# Design review: a nanobody against a Flavobacterium soyae OmpA family protein

The surface covered by the nanobody lay across helices, strands and adjoining loops of an OmpA family protein from Flavobacterium soyae, and mixed hydrophobic, polar and charged side chains. Every structure and outcome described here was computed, and none was measured.

Target sequence, possibly a single domain: MTDIIKYLKNVKNTSVLVAGHSDNVGNRDLNIALAQKRADFSKNYLIKNGIEASRIVTESKGPDEPIGDNMTSEGKASNRRTVITIK

Starting nanobody: QVQLQESGGGLVQAGGSLRLSCAASGRTSSIAGVAWFRQTPGKEREFVAAIHWDLGIELYADSVKGRLTISRGNAKNTVSLQMNVLKPDDTAVYYCAAGPGADLFTFRYWGQGTQVTVSS

A model of the two together, with the target as the first chain:
Amino acid sequence: MTDIIKYLKNVKNTSVLVAGHSDNVGNRDLNIALAQKRADFSKNYLIKNGIEASRIVTESKGPDEPIGDNMTSEGKASNRRTVITIK
Amino acid sequence: QVQLQESGGGLVQAGGSLRLSCAASGRTSSIAGVAWFRQTPGKEREFVAAIHWDLGIELYADSVKGRLTISRGNAKNTVSLQMNVLKPDDTAVYYCAAGPGADLFTFRYWGQGTQVTVSS
Repeated sequence: MTDIIKYLKNVKNTSVLVAGHSDNVGNRDLNIALAQKRADFSKNYLIKNGIEASRIVTESKGPDEPIGDNMTSEGKASNRRTVITIK
Repeated sequence: QVQLQESGGGLVQAGGSLRLSCAASGRTSSIAGVAWFRQTPGKEREFVAAIHWDLGIELYADSVKGRLTISRGNAKNTVSLQMNVLKPDDTAVYYCAAGPGADLFTFRYWGQGTQVTVSS
């Protein structure tokens, strides 16, 4: 079975971009900070699993890039996410 | 034991869209996420996208960035892969895979695959 950590180790010269996202509930500045903490949590998880910190870049998108309808509970849940892109 | 079944594959012209689904059954409480892989004959299986619903993590390979979206489906234990602006290079058998909740990156269960063919 191939796993994602093994995949990331096999493509060693790539960057791993970690973007945190939130729903639109509450204060915008707080949501930007919470989204950053979400991204940082995922970065730390990757480091714990052997991915070099120098390969990992985090950012916060706050509530600005929704993929779900913020008027519904299901949509808000979909927007509270971490998006990891391998470059 | 978990059973995975892909659906939604087919033939589509370049630039078109498809929506793949992965339905899980059995002991689904033992899984916390689903990944999609794809494979063309003669090549290694390639990671496409993954979602971990307890941690709220989505991962995408660079080759599909901006064109594919992974999400939890409305039905219980269903994950969808929305595929837009499809290219002939996206032609492959697409497999969903699932792993235990404590191990985001180990995939123990695999589906049978669904063929996606993108004509030029």

Numbering runs sequentially along each chain and follows no antibody scheme. Each variant was built on and compared with the reference, the best design up to that point.

## Isoleucine 57 to threonine

Changing isoleucine 57 to threonine in CDR2 was disfavored by the calculation. The side chain became smaller and more polar, but neither this variant nor the starting design could be placed reliably on the target, so contacts offered no explanation.

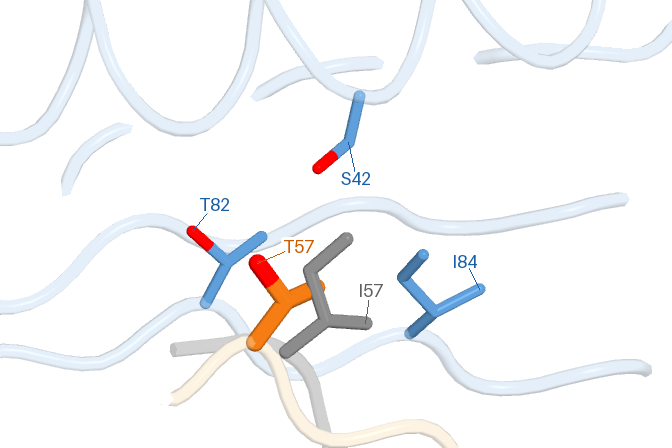
Isoleucine 57 to threonine, with the old side chain in gray, the new one in orange, and target Ser42, Thr82 and Ile84 in blue. The close-ups each come from a single predicted structure, whose polar contacts are dashed; the discussion ignores those that don't recur across predictions.

## Histidine 52 to asparagine

Histidine 52 to asparagine, also in CDR2, was predicted to be advantageous and entered the reference. The nanobody now took a credible position, yet Asn52 made no lasting contact with the target. The benefit may have been indirect, perhaps through loop shape.

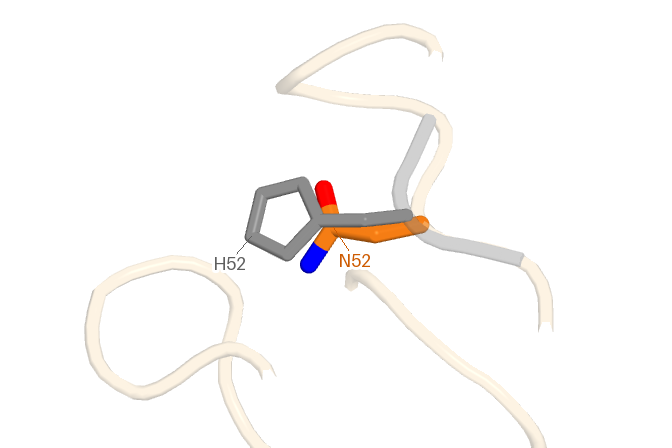
Histidine 52 to asparagine, with no target residue near enough to draw.

## Leucine 104 to serine and phenylalanine 107 to tyrosine

Together, leucine 104 to serine and phenylalanine 107 to tyrosine in CDR3 were expected to hurt. Leu104 had rested against target Tyr45 and Phe107 against target Ile4, whereas the variant's placement was uncertain. Added polarity may have spoiled these hydrophobic contacts, though neither mutation could be blamed alone.

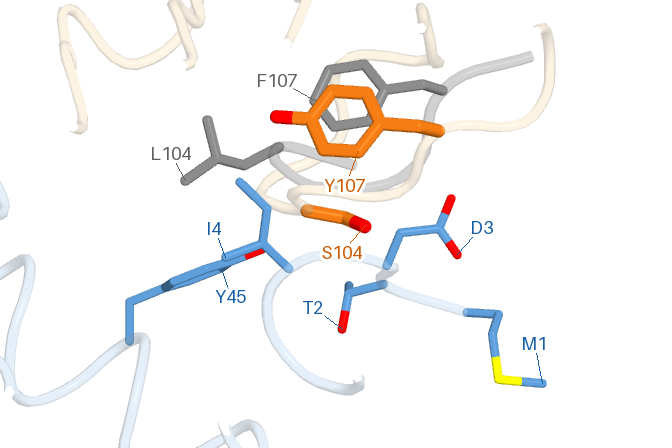
Leucine 104 to serine and phenylalanine 107 to tyrosine, with target Met1 through Ile4 and Tyr45.

## Leucine 59 to valine and leucine 104 to glycine

Leucine 59 to valine in CDR2, paired with leucine 104 to glycine, was predicted to be tolerated but was not kept. Val59 stayed against target Ile84 and exchanged target Ile4 for Ile86, while Gly104 lost the contact with target Tyr45. Binder Lys65 also moved away from target Lys87, and reduced repulsion may have offset that loss.

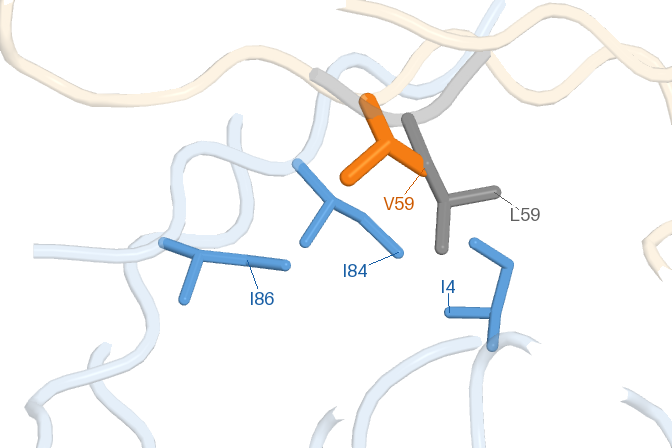
Leucine 59 to valine, with target Ile4, Ile84 and Ile86.

## Leucine 59 to proline

The calculation disfavored leucine 59 to proline. Leucine had touched target Ile4 and Ile84, but with proline no dependable complex emerged. Proline restricts the backbone and lacks an amide hydrogen, so it plausibly distorted this stretch of CDR2.

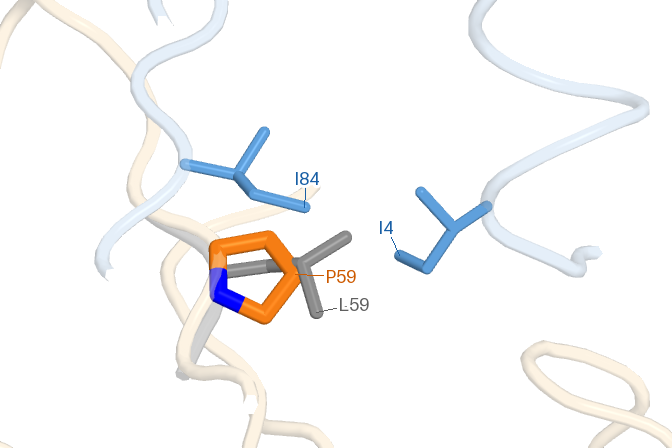
Leucine 59 to proline, with target Ile4 and Ile84.

## Isoleucine 57 to methionine

Isoleucine 57 to methionine was expected to help and was carried forward. Isoleucine had contacted target Ile84 on a strand, whereas methionine reached Ser42 and Tyr45 on a target helix, probably because it is longer and more flexible. Binder Leu55 replaced Leu104 against Tyr45, and binder Phe47 and Asp62 lost interactions with target Ile86.

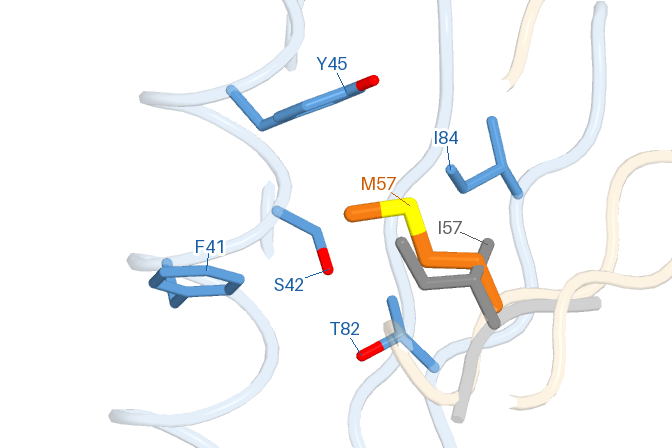
Isoleucine 57 to methionine, with target Phe41, Ser42, Tyr45, Thr82 and Ile84.

## Alanine 50 to glutamine

Alanine 50 to glutamine in CDR2 was predicted to be damaging. Both residues only grazed target Ile4. Binder Phe47, Leu59 and Asp62 lost packing against target Tyr7, Ile4 and Ile86, respectively, although Asp62 gained a backbone hydrogen bond. The larger polar side chain apparently unsettled its neighbors.

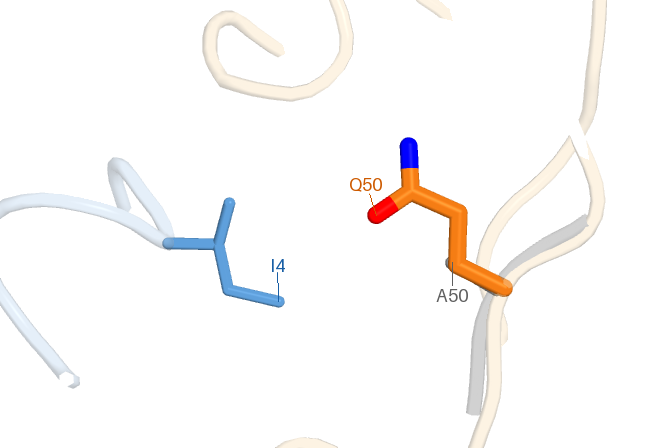
Alanine 50 to glutamine, with target Ile4.

## Glycine 56 to aspartate and leucine 104 to proline

Combining glycine 56 to aspartate in CDR2 with leucine 104 to proline was about neutral in the calculation, and the reference stood. Asp56 preserved the backbone hydrogen bond to target Thr82, and Pro104 leaned on target Tyr45, which leucine had only brushed. Gains elsewhere at target Ile86 and Asp3 may have balanced losses that included binder Glu58's salt bridge to target Arg81.

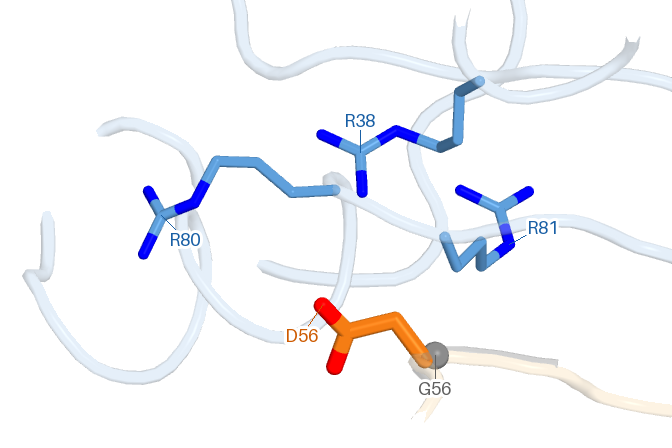
Glycine 56 to aspartate, with target Arg38, Arg80 and Arg81.

## Glutamate 58 to isoleucine

Glutamate 58 to isoleucine in CDR2 was strongly favored by the calculation and joined the reference. The salt bridge to target Arg81 disappeared, while backbone hydrogen bonds to target Thr82 and Ile84 and packing against Val83 remained. Isoleucine is hydrophobic and prefers extended backbones, which probably suited pairing with this strand. Binder Leu104 also gained packing and a backbone hydrogen bond with target Tyr45.

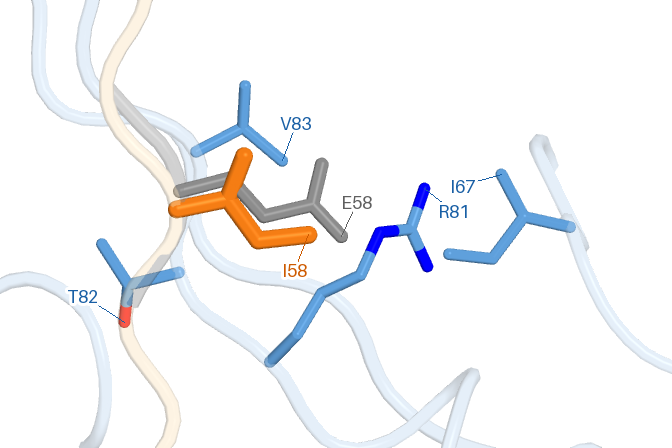
Glutamate 58 to isoleucine, with target Ile67, Arg81, Thr82 and Val83.

## Leucine 104 to aspartate

Leucine 104 to aspartate was expected to hurt. The nanobody shifted, and residue 104 traded both interactions with target Tyr45 for a backbone hydrogen bond to target Thr2. New contacts formed at target Met1 and Tyr7, but binder Phe47 and Phe105 left target Ile4. A charge seemed poorly suited to this hydrophobic patch.

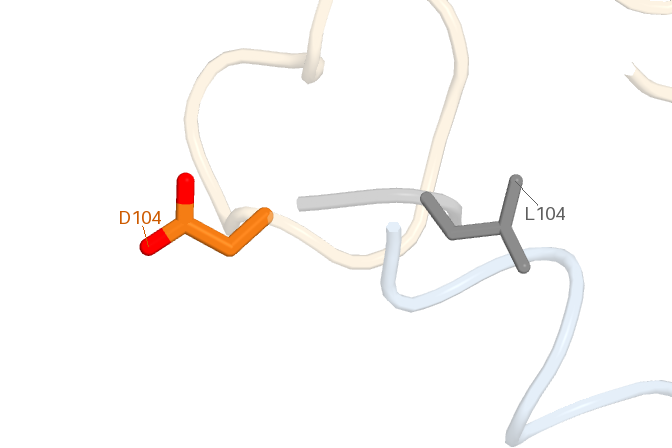
Leucine 104 to aspartate, with the old binder laid onto the new pose and no target residue near enough to draw.

## Leucine 104 to tyrosine

Leucine 104 to tyrosine was predicted to be severely damaging. Tyrosine still lay against target Tyr45, but the backbone hydrogen bond was gone, as was binder Phe105's contact with that residue. The hydroxyl-bearing ring may have been hard to accommodate.

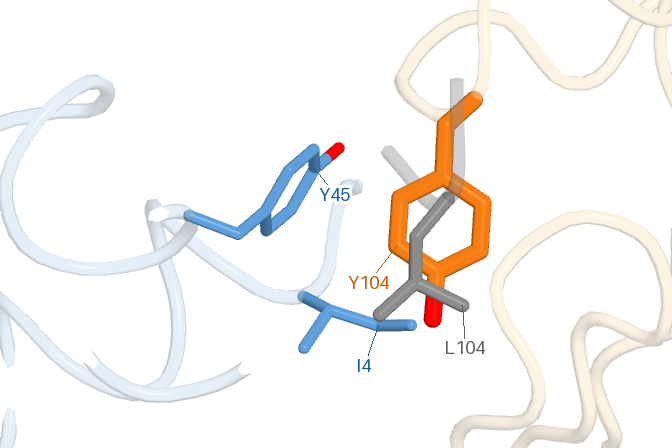
Leucine 104 to tyrosine, with target Ile4 and Tyr45.

## Isoleucine 58 to valine

The calculation strongly disfavored isoleucine 58 to valine. Valine kept the same contacts with target Thr82, Val83 and Ile84, so these did not explain the penalty. Elsewhere, hydrogen bonds to target Ile86 and Tyr45 were lost, along with packing at target Asn49. Since valine also suits strands, isoleucine's extra carbon may have helped seat the nanobody.

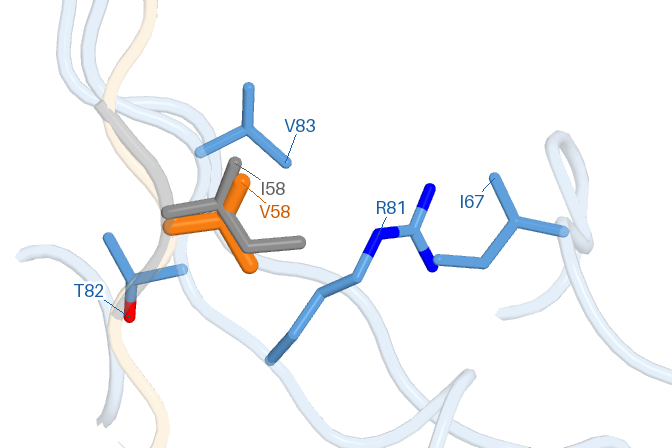
Isoleucine 58 to valine, with target Ile67, Arg81, Thr82 and Val83.

## Leucine 59 to alanine and leucine 104 to phenylalanine

Leucine 59 to alanine with leucine 104 to phenylalanine was predicted to be tolerated, leaving the reference unchanged. Ala59 retained target Ile84 but lost Leu8. Phe104 kept both interactions with target Tyr45 and added Ile4. Binder Tyr60 and Asp62 gained backbone hydrogen bonds to target Ile86, while some packing at target Tyr7, Val83 and Thr85 lapsed. Ring size alone thus seemed unlikely to explain tyrosine's result, though the second mutation blurred the comparison.

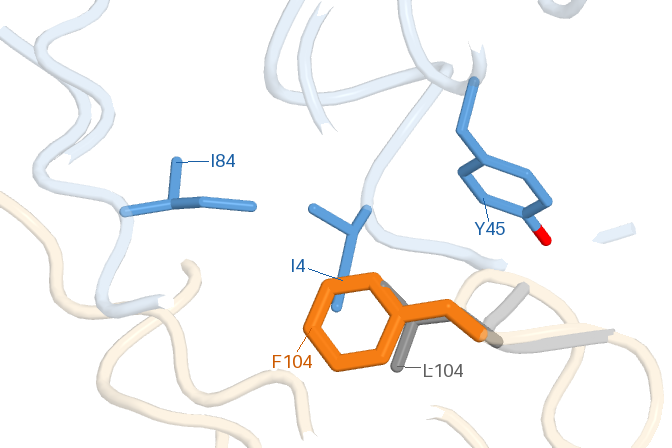
Leucine 104 to phenylalanine, with target Ile4, Tyr45 and Ile84.

## Glycine 56 to glutamine and phenylalanine 105 to valine

Glycine 56 to glutamine and phenylalanine 105 to valine were jointly expected to help greatly, and both were kept. Gln56 retained the backbone bond to target Thr82 and added a hydrogen bond to the backbone of target Arg80. In CDR3, Phe105 had touched target Ile4, Ile5, Tyr45 and Asn49, whereas Val105 touched Asp3 and Ile5.

Binder Leu104 gained packing and backbone pairing with target Ile4, and binder Met57 reached target Ile84. The smaller valine may have let CDR3 settle closer, but neither mutation was tested alone.

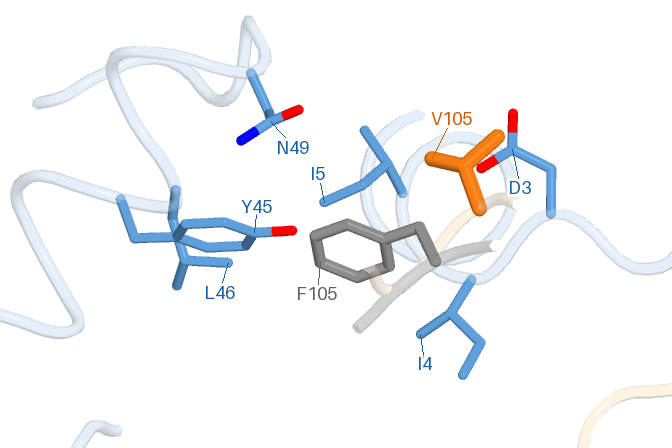
Phenylalanine 105 to valine, with target Asp3, Ile4, Ile5, Tyr45, Leu46 and Asn49.

## Aspartate 103 to lysine

Aspartate 103 to lysine in CDR3 was heavily disfavored by the calculation. Either residue only skimmed target Tyr45, but binder Leu104 lost its backbone bond to target Ile4, and binder Val105 left target Asp3. Binder Lys65 also approached the similarly charged target Lys87. The long, positive side chain may have rearranged the loop.

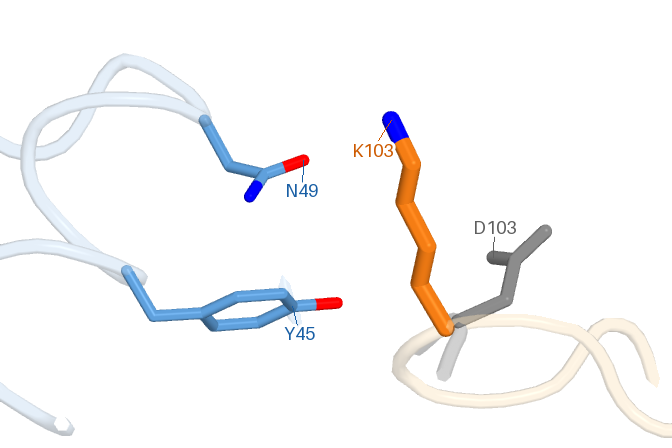
Aspartate 103 to lysine, with target Tyr45 and Asn49.

## Alanine 102 to methionine

Alanine 102 to methionine in CDR3 was expected to hurt badly. Alanine had lightly touched target Tyr45, while methionine found no consistent partner. Binder Leu104 lost its hydrogen bonds to target Ile4 and Tyr45 and its packing against Ile5, suggesting that the added bulk displaced the loop.

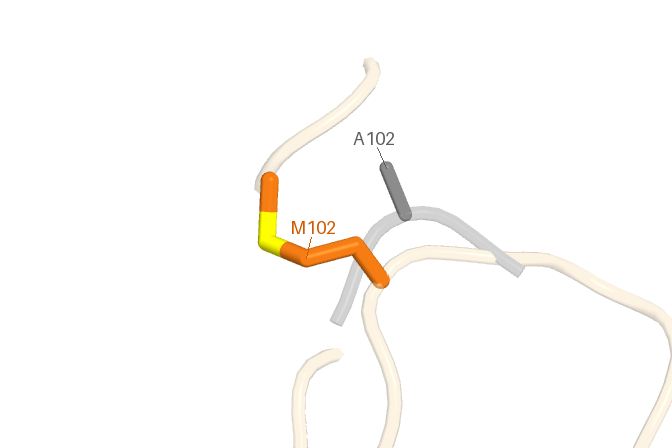
Alanine 102 to methionine, with no target residue near enough to draw.

## Aspartate 103 to threonine

Aspartate 103 to threonine was predicted to make little difference and was not adopted. The faint contact with target Tyr45 vanished, as did binder Leu104's hydrogen bond to that residue, but Leu104's backbone pairing with target Ile4 survived. Neither the negative charge nor the Tyr45 bond appeared essential in this reference.

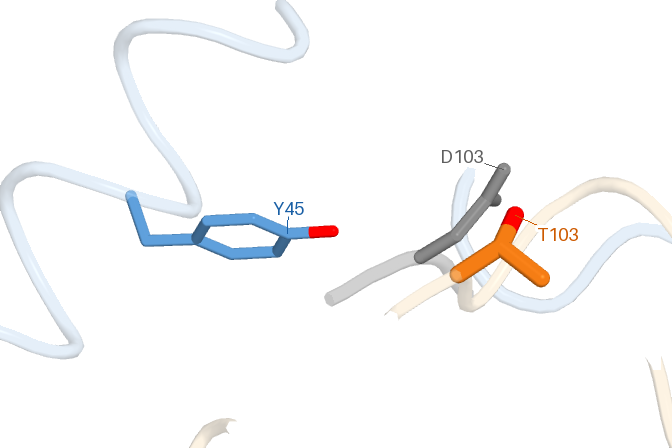
Aspartate 103 to threonine, with target Tyr45.

## The resulting design and the target's preferences

The best design combined histidine 52 to asparagine, glycine 56 to glutamine, isoleucine 57 to methionine, glutamate 58 to isoleucine and phenylalanine 105 to valine. The calculation strongly favored it over the start and modelled its interface with confidence.

Final nanobody: QVQLQESGGGLVQAGGSLRLSCAASGRTSSIAGVAWFRQTPGKEREFVAAINWDLQMILYADSVKGRLTISRGNAKNTVSLQMNVLKPDDTAVYYCAAGPGADLVTFRYWGQGTQVTVSS

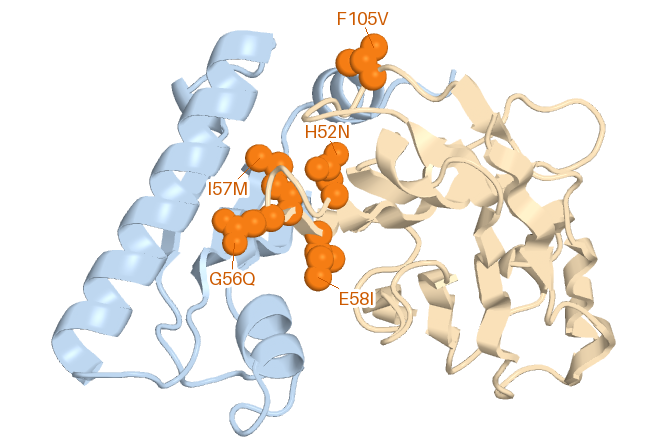
The final complex, with the target in pale blue, the binder in pale orange and side chains that differ from the start as orange spheres.

The predictions favored a binder that paired its backbone, at positions 56, 58 and 60, with target Thr82 and Ile84. Isoleucine was much preferred to glutamate or valine at 58, and a long, flexible methionine at 57 bridged the target's strand and helix. Position 59 accepted smaller hydrophobic residues in double mutants, and asparagine was preferred to histidine at 52 without a lasting contact.

In CDR3, the predictions favored a hydrophobic residue at 104 against target Ile4 and Tyr45. Leucine served, as did phenylalanine in a double mutant, while glycine and proline were tolerated in paired changes to earlier references. A compact valine at 105 was favored together with a hydrogen-bonding glutamine at 56. Binder Phe107 and framework residues, including Phe37, Phe47 and Trp110, covered target Thr2, Ile4 and Tyr7.

The predictions argued against threonine at 57, proline at 59, glutamine at 50, and aspartate or tyrosine at 104. They also strongly disfavored methionine at 102 and lysine at 103, positions that hardly met the target but seemed to support the residues that did.